# Redesigning an antibody against a KH domain of FUBP1

The target is a KH domain of human far upstream element-binding protein 1 (FUBP1), which binds single-stranded nucleic acids. The site is a largely hydrophobic surface formed by helices, a strand and neighbouring loops.

Target sequence: NEGIDVPIPRFAVGIVIGRNGEMIKKIQNDAGVRIQFKPDDGTTPERIAQITGPPDRCQHAAEII

Starting antibody Fv: VH: EVQLVQSGAEVKKPGSSVKVSCKASGGTFSDLVISWVRQAPGQGLEWMGVIFPLVGHANYAQKFQGRVTITADESTSTAYMELSSLRSEDTAVYYCARTKIILLKLNTEAYWGQGTLVTVSS VL: NFMLTQPHSVSESPGKTVTISCTRSSGSIGSNGVQWYQQRPGSAPTTVIYDNSKRASGVPDRFSGSIDSSSNSASLTISGLKTEDEADYYCQSFSFSKAAAVFGGGTKLTVL

In silico complex, binder last:
């Protein structure tokens, strides 16, 4: 149950998610992790992507992003 | 293969605006990142700004902030660059160039439009 | 942001090898990917190298790109020079996180 947080520029969140969530699903499957964006109030310049899984897979997913 | 076709040359008066189009064919338009770059006679390439059509986000070089607007129309696979308050110094060839987004990386080769000459004279 | 600095001009004889440098002022060269464009007189630029060292489609293998971390520079190397290689060459890097591109000032290659 390990994980890391990756800051993502707000404009790029839609790119990471992709149309109908296809890109984020692909990243999760390819790296073997789960990725969730932390809730926020809409005012921050970055969103936080929480990546959960084995440490080496989380690092790999972060490098993909 | 993706091709970029730009609108034709324009002659404009100082103080007016110009809107140059850039139609992308081939590939998926929303996967593209489209930059606008100009080149004054005898000068180098000058980046003006970029748009990410997937998310509708545009960013501009500081020099052009307030005068340039870059938009995209996914339904026609066309990007637009509009430059207002034209001066003689804005005479240049305006290029669009595109790359493809892969996992938040711009690690594909860029393709360039043919260029659009905009001449600003009284 | 950072700047990319190129020599104004380089020249070399047909059949020889030339290297065009691109030095980054701050931050690590290559971290954002370095592109190299060729522009012949009267024509739009075309891509020769992208992502530091990858050749674009149709570009002969005598064109190569490399990164030198110690001098914080990228290089475009053209071996077996041909007269058709005479052109302006630009390096460029794009910061995805800042959504901004930076171009070098360009290098005029003359093939004597």
């Amino acid at each position: 149950n390990e994980g890391i947080d990756v800051p993502i520029p707000r404009f790029a969140v839609g790119i990471v998610i992709g149309r109908n969530g296809e890109m984020i699903k692909k990243i999760q499957n390819d790296a073997g992790v789960r990725i969730q964006f932390k809730p926020d109030d809409g005012t921050t310049p970055e969103r936080i992507a929480q990546i959960t899984g084995p440490p080496d897979r989380c690092q790999h997913a972060a490098e993909i992003i | 293969e993706v091709q970029l076709v730009q609108s034709g040359a324009e002659v404009k008066k100082p103080g007016s605006s110009v809107k140059v189009s850039c139609k992308a064919s081939g590939g998926t338009f929303s996967d593209l990142v489209i930059s606008w770059v100009r080149q004054a006679p005898g000068q180098g390439l000058e980046w003006m700004g970029v748009i990410f059509p997937l998310v509708g986000h545009a960013n501009y070089a500081q020099k052009f902030q307030g005068r340039v607007t870059i938009t995209a129309d996914e339904s026609t696979s066309t990007a637009y660059m509009e430059l207002s308050s034209l001066r003689s110094e804005d005479t240049a060839v305006y290029y669009c160039a595109r790359t493809k987004i892969i996992l938040l990386k711009l690690n594909t080769e860029a393709y360039w439009g043919q260029g659009t000459l905009v001449t600003v004279s009284s | 942001n950072f700047m990319l600095t190129q020599p104004h001009s380089v020249s070399e004889s047909p059949g020889k090898t030339v290297t065009i440098s691109c030095t980054r002022s701050s931050g690590s060269i290559g971290s954002n990917g370095v592109q190299w464009y060729q522009q012949r007189p009267g024509s739009a630029p075309t891509t020769v190298i992208y992502d530091n060292s990858k050749r674009a489609s149709g570009v002969p293998d005598r064109f190569s790109g490399s990164i030198d971390s110690s001098s914080n520079s990228a290089s475009l190397t053209i071996s077996g020079l041909k007269t058709e290689d005479e052109a302006d060459y630009y390096c460029q890097s794009f910061s995805f996180s800042k959504a901004a591109a930076v171009f070098g000032g360009g290098t005029k290659l003359t093939v004597l």

Every structure and binding outcome here comes from prediction, not measurement. Numbering is sequential along each chain rather than following an antibody scheme.

## Round 1: heavy-chain His57→Val

His57, in CDR-H2, rests against target Phe11. The His57→Val substitution is predicted to reduce affinity for the target. The antibody can no longer be placed reliably, perhaps because a short, branched side chain cannot replace a ring against Phe11. Histidine stays.

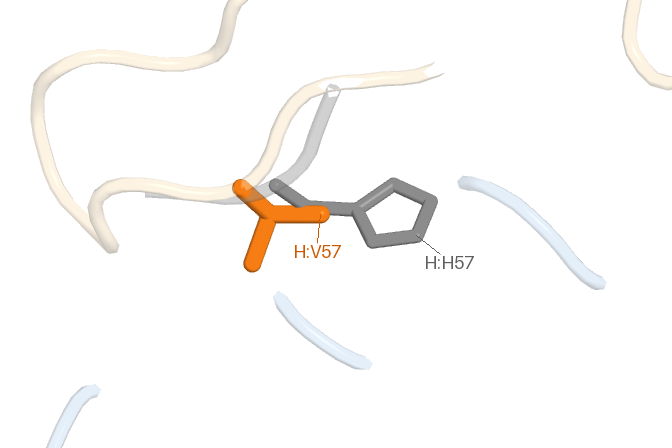
Heavy-chain His57→Val, old binder overlaid on the new pose, with the old side chain gray and the new orange; target residues, blue in close-ups, are too distant to draw. The close-ups each come from a single predicted structure, whose polar contacts are dashed; some don't hold up in repeat predictions, and the text doesn't count them.

## Round 2: heavy-chain His57→Tyr

The same histidine beside target Phe11 now becomes tyrosine. Here the call is that predicted binding is up. Tyr57 keeps the contact, and its larger ring may cover the phenylalanine better. It is carried forward.

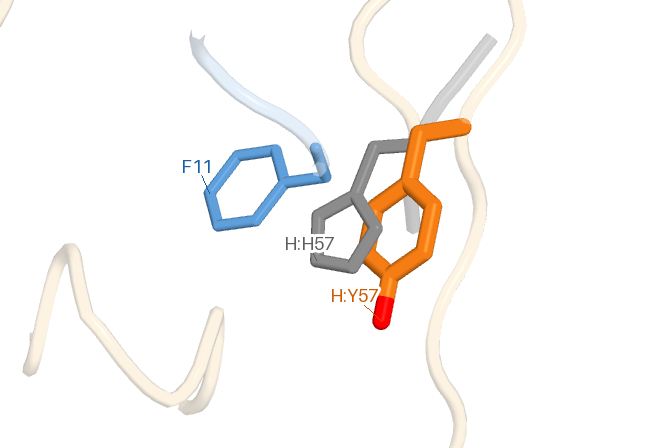
Heavy-chain His57→Tyr with target Phe11.

## Round 3: heavy-chain Ile102→Tyr

Ile102, in CDR-H3, has no consistent target contact. Modelled engagement by the Ile102→Tyr variant intensifies. Tyrosine brushes target Met23 and Lys26, while light-chain Phe96 loses target Ala12. Longer reach may help, though such light contacts explain little. Tyr102 is kept.

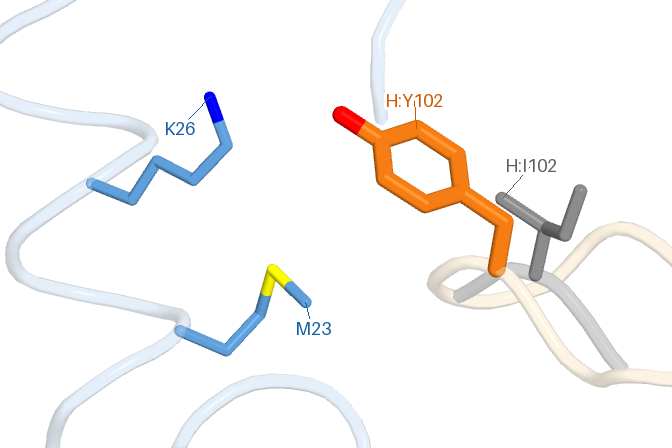
Heavy-chain Ile102→Tyr with target Met23 and Lys26.

## Round 4: heavy-chain Tyr57→Met and Lys105→Asn, light-chain Ala99→Tyr

Heavy-chain Tyr57 and light-chain Ala99 (CDR-L3) both touch target Phe11, while heavy-chain Lys105 (CDR-H3) hydrogen-bonds to the backbone of target Glu63. The predicted interaction loses much strength against the best design so far. No dependable binding arrangement emerges. A lost ring, a lost hydrogen bond or crowding near Phe11 could each be responsible, and all three substitutions are dropped.

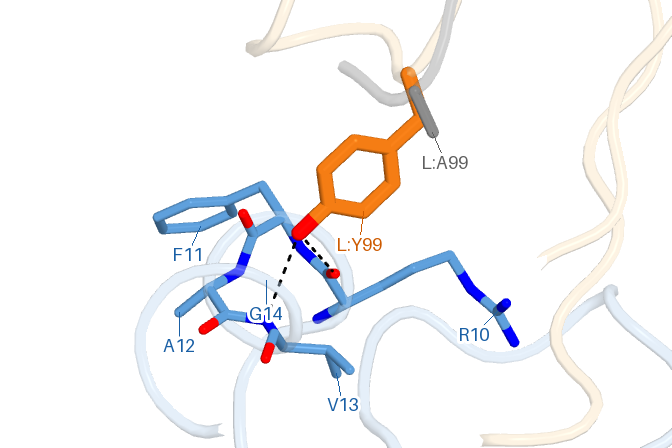
Light-chain Ala99→Tyr, old binder overlaid on the new pose, with target Arg10 through Gly14.

## Round 5: heavy-chain Leu103→Phe, Leu104→Val and Lys105→Met

In CDR-H3, Leu103 lies against target Met23, Ile27 and Ile64, and Leu104 nestles among target Ile8, Ile15, Val16 and Ile65. Lys105 bonds to the target backbone at Glu63. The computed result is a large regression from the best design so far. The antibody's placement becomes uncertain. All the replacements are hydrophobic, which suggests that greasiness alone is insufficient, but none can be singled out. They are discarded.

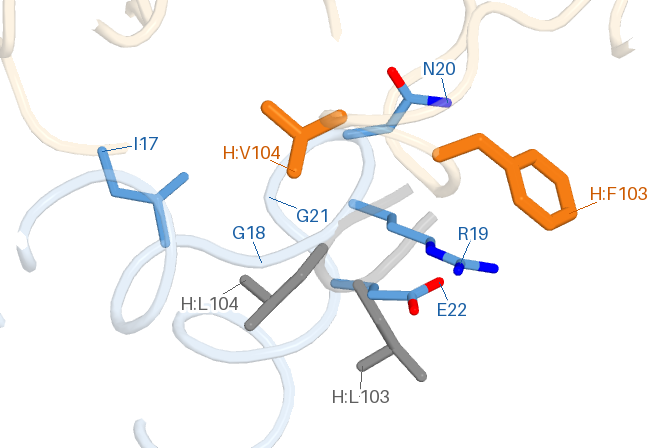
Heavy-chain Leu103→Phe and Leu104→Val, old binder overlaid on the new pose, with target Ile17 through Glu22.

## Round 6: heavy-chain Leu103→Gly

This removes the side chain touching target Met23, Ile27 and Ile64. The Leu103→Gly substitution is predicted to enhance affinity. Glycine only grazes that surface, but neighbouring Tyr102 now settles against target Lys26 and Ile27 and hydrogen-bonds to target Asp30. Meanwhile, heavy-chain Leu54 loses target Ile15, and light-chain Phe96 loses target Phe11.

Glycine probably supplies the room or backbone freedom that lets the tyrosine seat itself: even a residue with good contacts may obstruct its neighbour. Gly103 is kept.

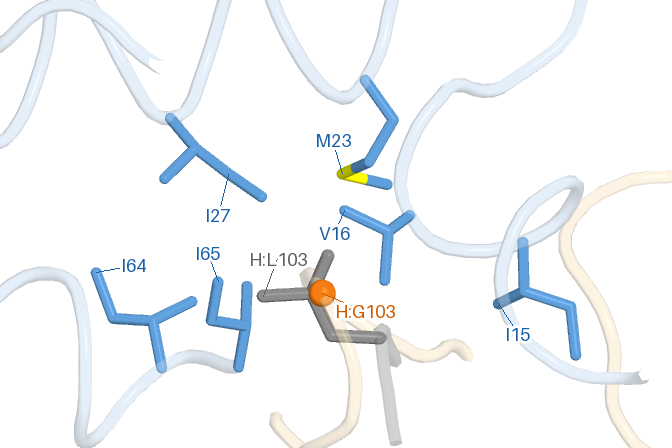
Heavy-chain Leu103→Gly with target Ile15, Val16, Met23, Ile27, Ile64 and Ile65.

## Round 7: heavy-chain Ile101→Val and Thr108→Gly, light-chain Gly33→Ala

In CDR-H3, Ile101 contacts target Ile15, whereas Thr108 has no stable partner on the target, and neither does Gly33 in CDR-L1. The call for this trio is that predicted binding is up. Val101 only skims target Ile15 and Met23, and the others gain no contacts, so the interface does not explain the improvement. All three are carried forward.

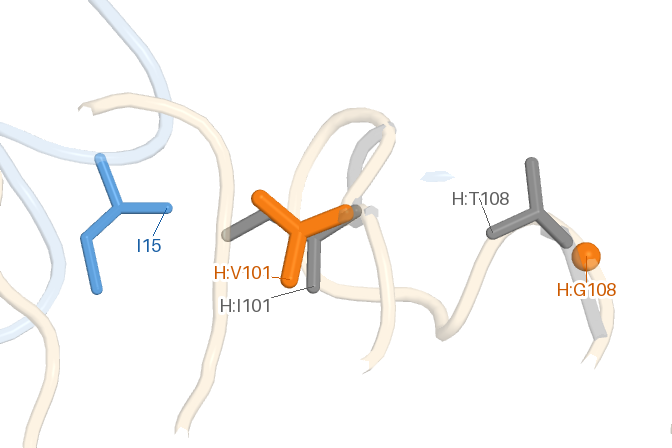
Heavy-chain Ile101→Val and Thr108→Gly with target Ile15.

## Round 8: light-chain Ser97→Arg

Ser97, in CDR-L3, lightly brushes target Pro9 and Phe11. Modelled engagement by the Ser97→Arg variant intensifies slightly. Arginine lies along Pro9 and hydrogen-bonds to the target backbone at Pro7 and Ile65. Its long side chain, tipped with hydrogen-bond donors, likely reaches carbonyls that serine cannot. Arg97 is kept.

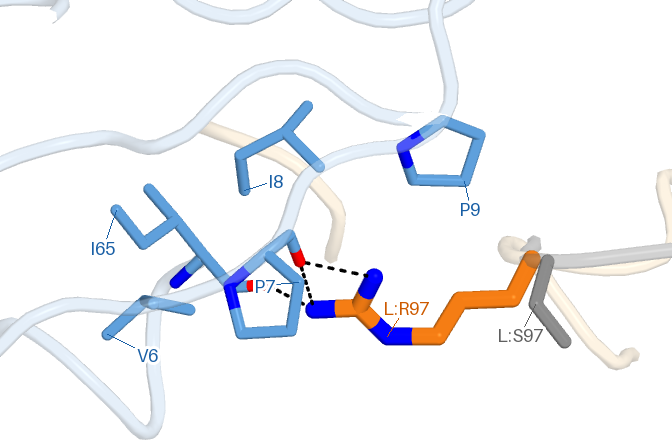
Light-chain Ser97→Arg with target Val6 through Pro9 and Ile65.

## Round 9: heavy-chain Thr28→Ile, Thr99→Ala and Asn107→Ile

Thr28 in CDR-H1, and Thr99 and Asn107 in CDR-H3, make no lasting target contact. The predicted interaction keeps roughly the strength of the best design so far. The replacements also stay off the target, and a hydrogen bond gained between heavy-chain Ser30 and target Arg19 brings no evident net benefit. The set is not adopted.

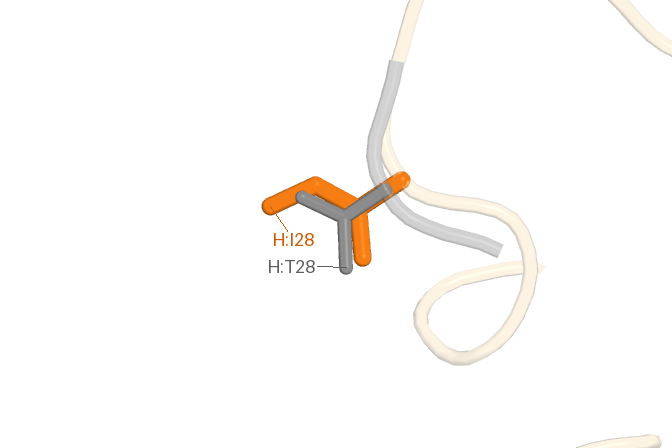
Heavy-chain Thr28→Ile, with no target residue near enough to draw.

## Round 10: heavy-chain Tyr57→His

Tyr57, against target Phe11, reverts to the starting residue. The computed result is essentially no change from the best design so far. Histidine makes the same contact. Tyrosine's advantage in round 2 may therefore depend on context, mattering less once other contacts have formed. Tyr57 stays.

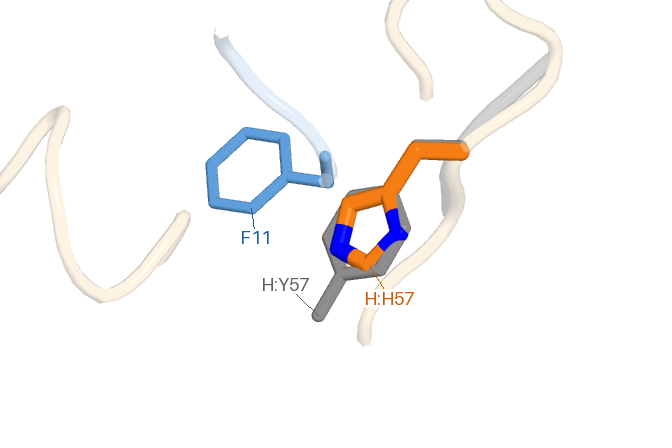
Heavy-chain Tyr57→His with target Phe11.

## Round 11: heavy-chain Val55→Glu, Tyr57→Leu and Leu104→Phe

In CDR-H2, Val55 covers target Gly14 and Ile15, and Tyr57 meets target Phe11. Leu104 occupies its hydrophobic pocket, now including target Ala12, and shares a backbone hydrogen bond with target Ile64. Together, the substitutions are predicted to reduce affinity greatly.

The new residues keep those contacts, and heavy-chain Asp31 gains target Met23. However, heavy-chain Phe52, Leu54 and Tyr102 lose target Phe11, Gly18 and Met23, respectively. Charge against a nonpolar surface, extra bulk in the pocket or the missing ring could each disturb the fit. None is kept.

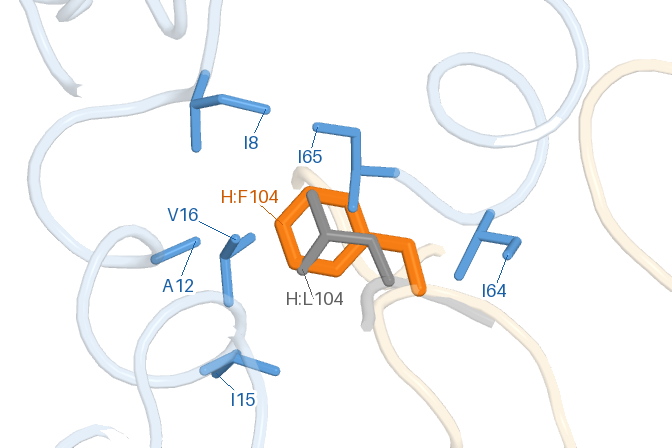
Heavy-chain Leu104→Phe with target Ile8, Ala12, Ile15, Val16, Ile64 and Ile65.

## Round 12: heavy-chain Tyr102→Ile

Tyr102 now lies against target Met23, Lys26, Ile27 and Ile64 and hydrogen-bonds to Asp30. The call for this reversion is that predicted binding is down. Isoleucine retains only Met23 and Lys26, and heavy-chain Leu54 loses target Gly18 and Arg19. Tyrosine's ring and hydroxyl seem to suit a hydrophobic patch with an acidic edge, and it stays.

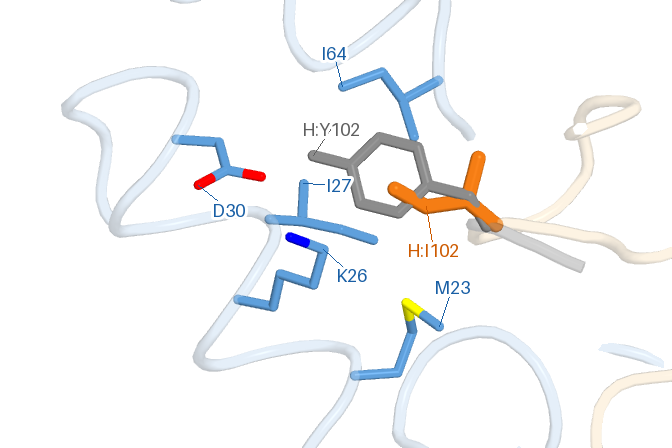
Heavy-chain Tyr102→Ile with target Met23, Lys26, Ile27, Asp30 and Ile64.

## Round 13: heavy-chain Val101→Tyr

Val101 has only glancing contact with target Ile15 and Met23. Modelled engagement by the Val101→Tyr variant persists about unchanged. Tyrosine sits more fully against Ile15 and heavy-chain Ser30 bonds to target Arg19, but heavy-chain Leu54 loses target Gly18. These changes may cancel out. Val101 remains.

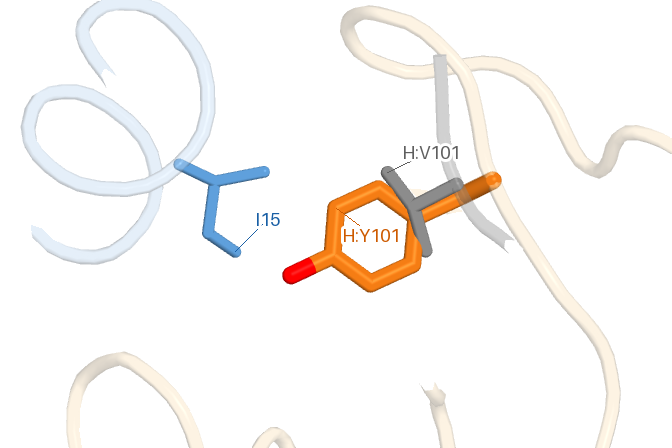
Heavy-chain Val101→Tyr with target Ile15.

## Round 14: heavy-chain Val33→Ala and Asn107→Ile, light-chain Ala100→Ile

These residues, in CDR-H1, CDR-H3 and CDR-L3 respectively, have no persistent target contact. The predicted interaction gains a little strength over the best design so far. The replacements make none either, leaving the gain unexplained, though an effect on loop shape is possible. All three are kept.

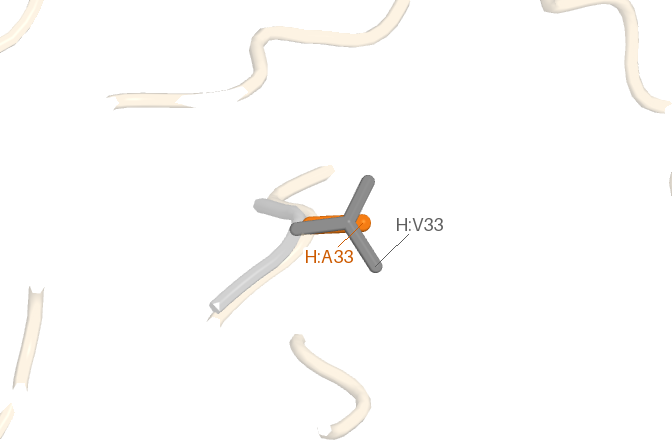
Heavy-chain Val33→Ala, with no target residue near enough to draw.

## Round 15: heavy-chain Ile107→Glu, light-chain Ser95→Val and Phe96→Val

In CDR-L3, Phe96 now touches target Ile15, while Ser95, like heavy-chain Ile107, lacks a regular contact. The computed result is no appreciable change from the best design so far. Val96 merely grazes target Phe11, and light-chain Arg97 loses target Pro9. In possible compensation, heavy-chain Tyr102 and Lys105 and light-chain Ala99 settle against target Asp30, Glu63 and Phe11, respectively. The substitutions are not adopted.

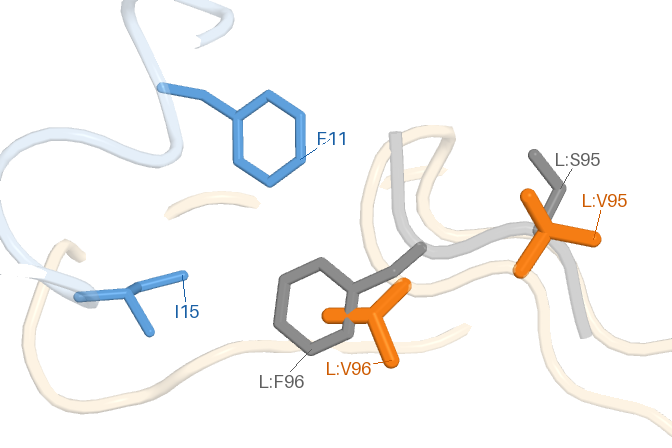
Light-chain Ser95→Val and Phe96→Val with target Phe11 and Ile15.

## The final design

The best design overall comes from round 14 and is predicted to bind far better than the start. It carries heavy-chain Val33→Ala, His57→Tyr, Ile101→Val, Ile102→Tyr, Leu103→Gly, Asn107→Ile and Thr108→Gly, with light-chain Gly33→Ala, Ser97→Arg and Ala100→Ile. Its interface is modelled with confidence.

Final sequence: VH: EVQLVQSGAEVKKPGSSVKVSCKASGGTFSDLAISWVRQAPGQGLEWMGVIFPLVGYANYAQKFQGRVTITADESTSTAYMELSSLRSEDTAVYYCARTKVYGLKLIGEAYWGQGTLVTVSS VL: NFMLTQPHSVSESPGKTVTISCTRSSGSIGSNAVQWYQQRPGSAPTTVIYDNSKRASGVPDRFSGSIDSSSNSASLTISGLKTEDEADYYCQSFSFRKAIAVFGGGTKLTVL

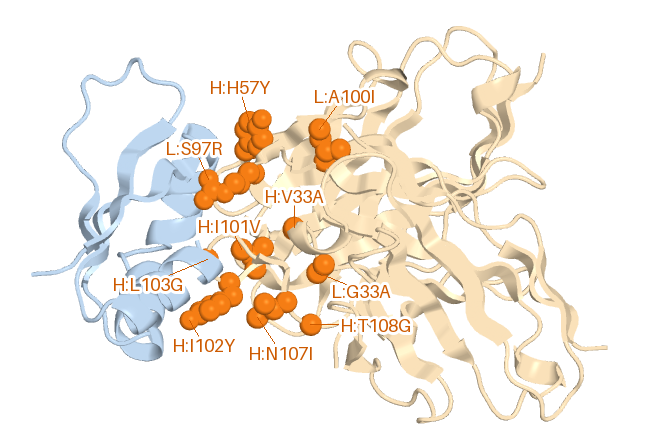
The final complex, target pale blue and antibody pale orange, with side chains that differ from the start as orange spheres.

## What this target wants from a binder

The predictions favor an interface centred on heavy-chain CDR-H3. Tyr102 spans the target helix from Met23 to Asp30, Gly103 apparently gives it room, and Leu104 fills the pocket around target Ile8, Ile15, Val16 and Ile65.

Around this core, they favor rings at heavy-chain 52 and 57 against target Phe11. Nonpolar heavy-chain Leu54 and Val55 cover the stretch from target Gly14 to Arg19, and heavy-chain framework Glu74 forms a salt bridge with that arginine. A long hydrogen-bond donor at light-chain 97 adds a small predicted benefit, while heavy-chain 101 tolerates different sizes.

They disfavor valine at heavy-chain 57 and isoleucine at heavy-chain 102. Resizing heavy-chain Leu104, replacing heavy-chain Lys105, charging heavy-chain 55 or enlarging light-chain 99 also looks risky, although each is tested only alongside other substitutions.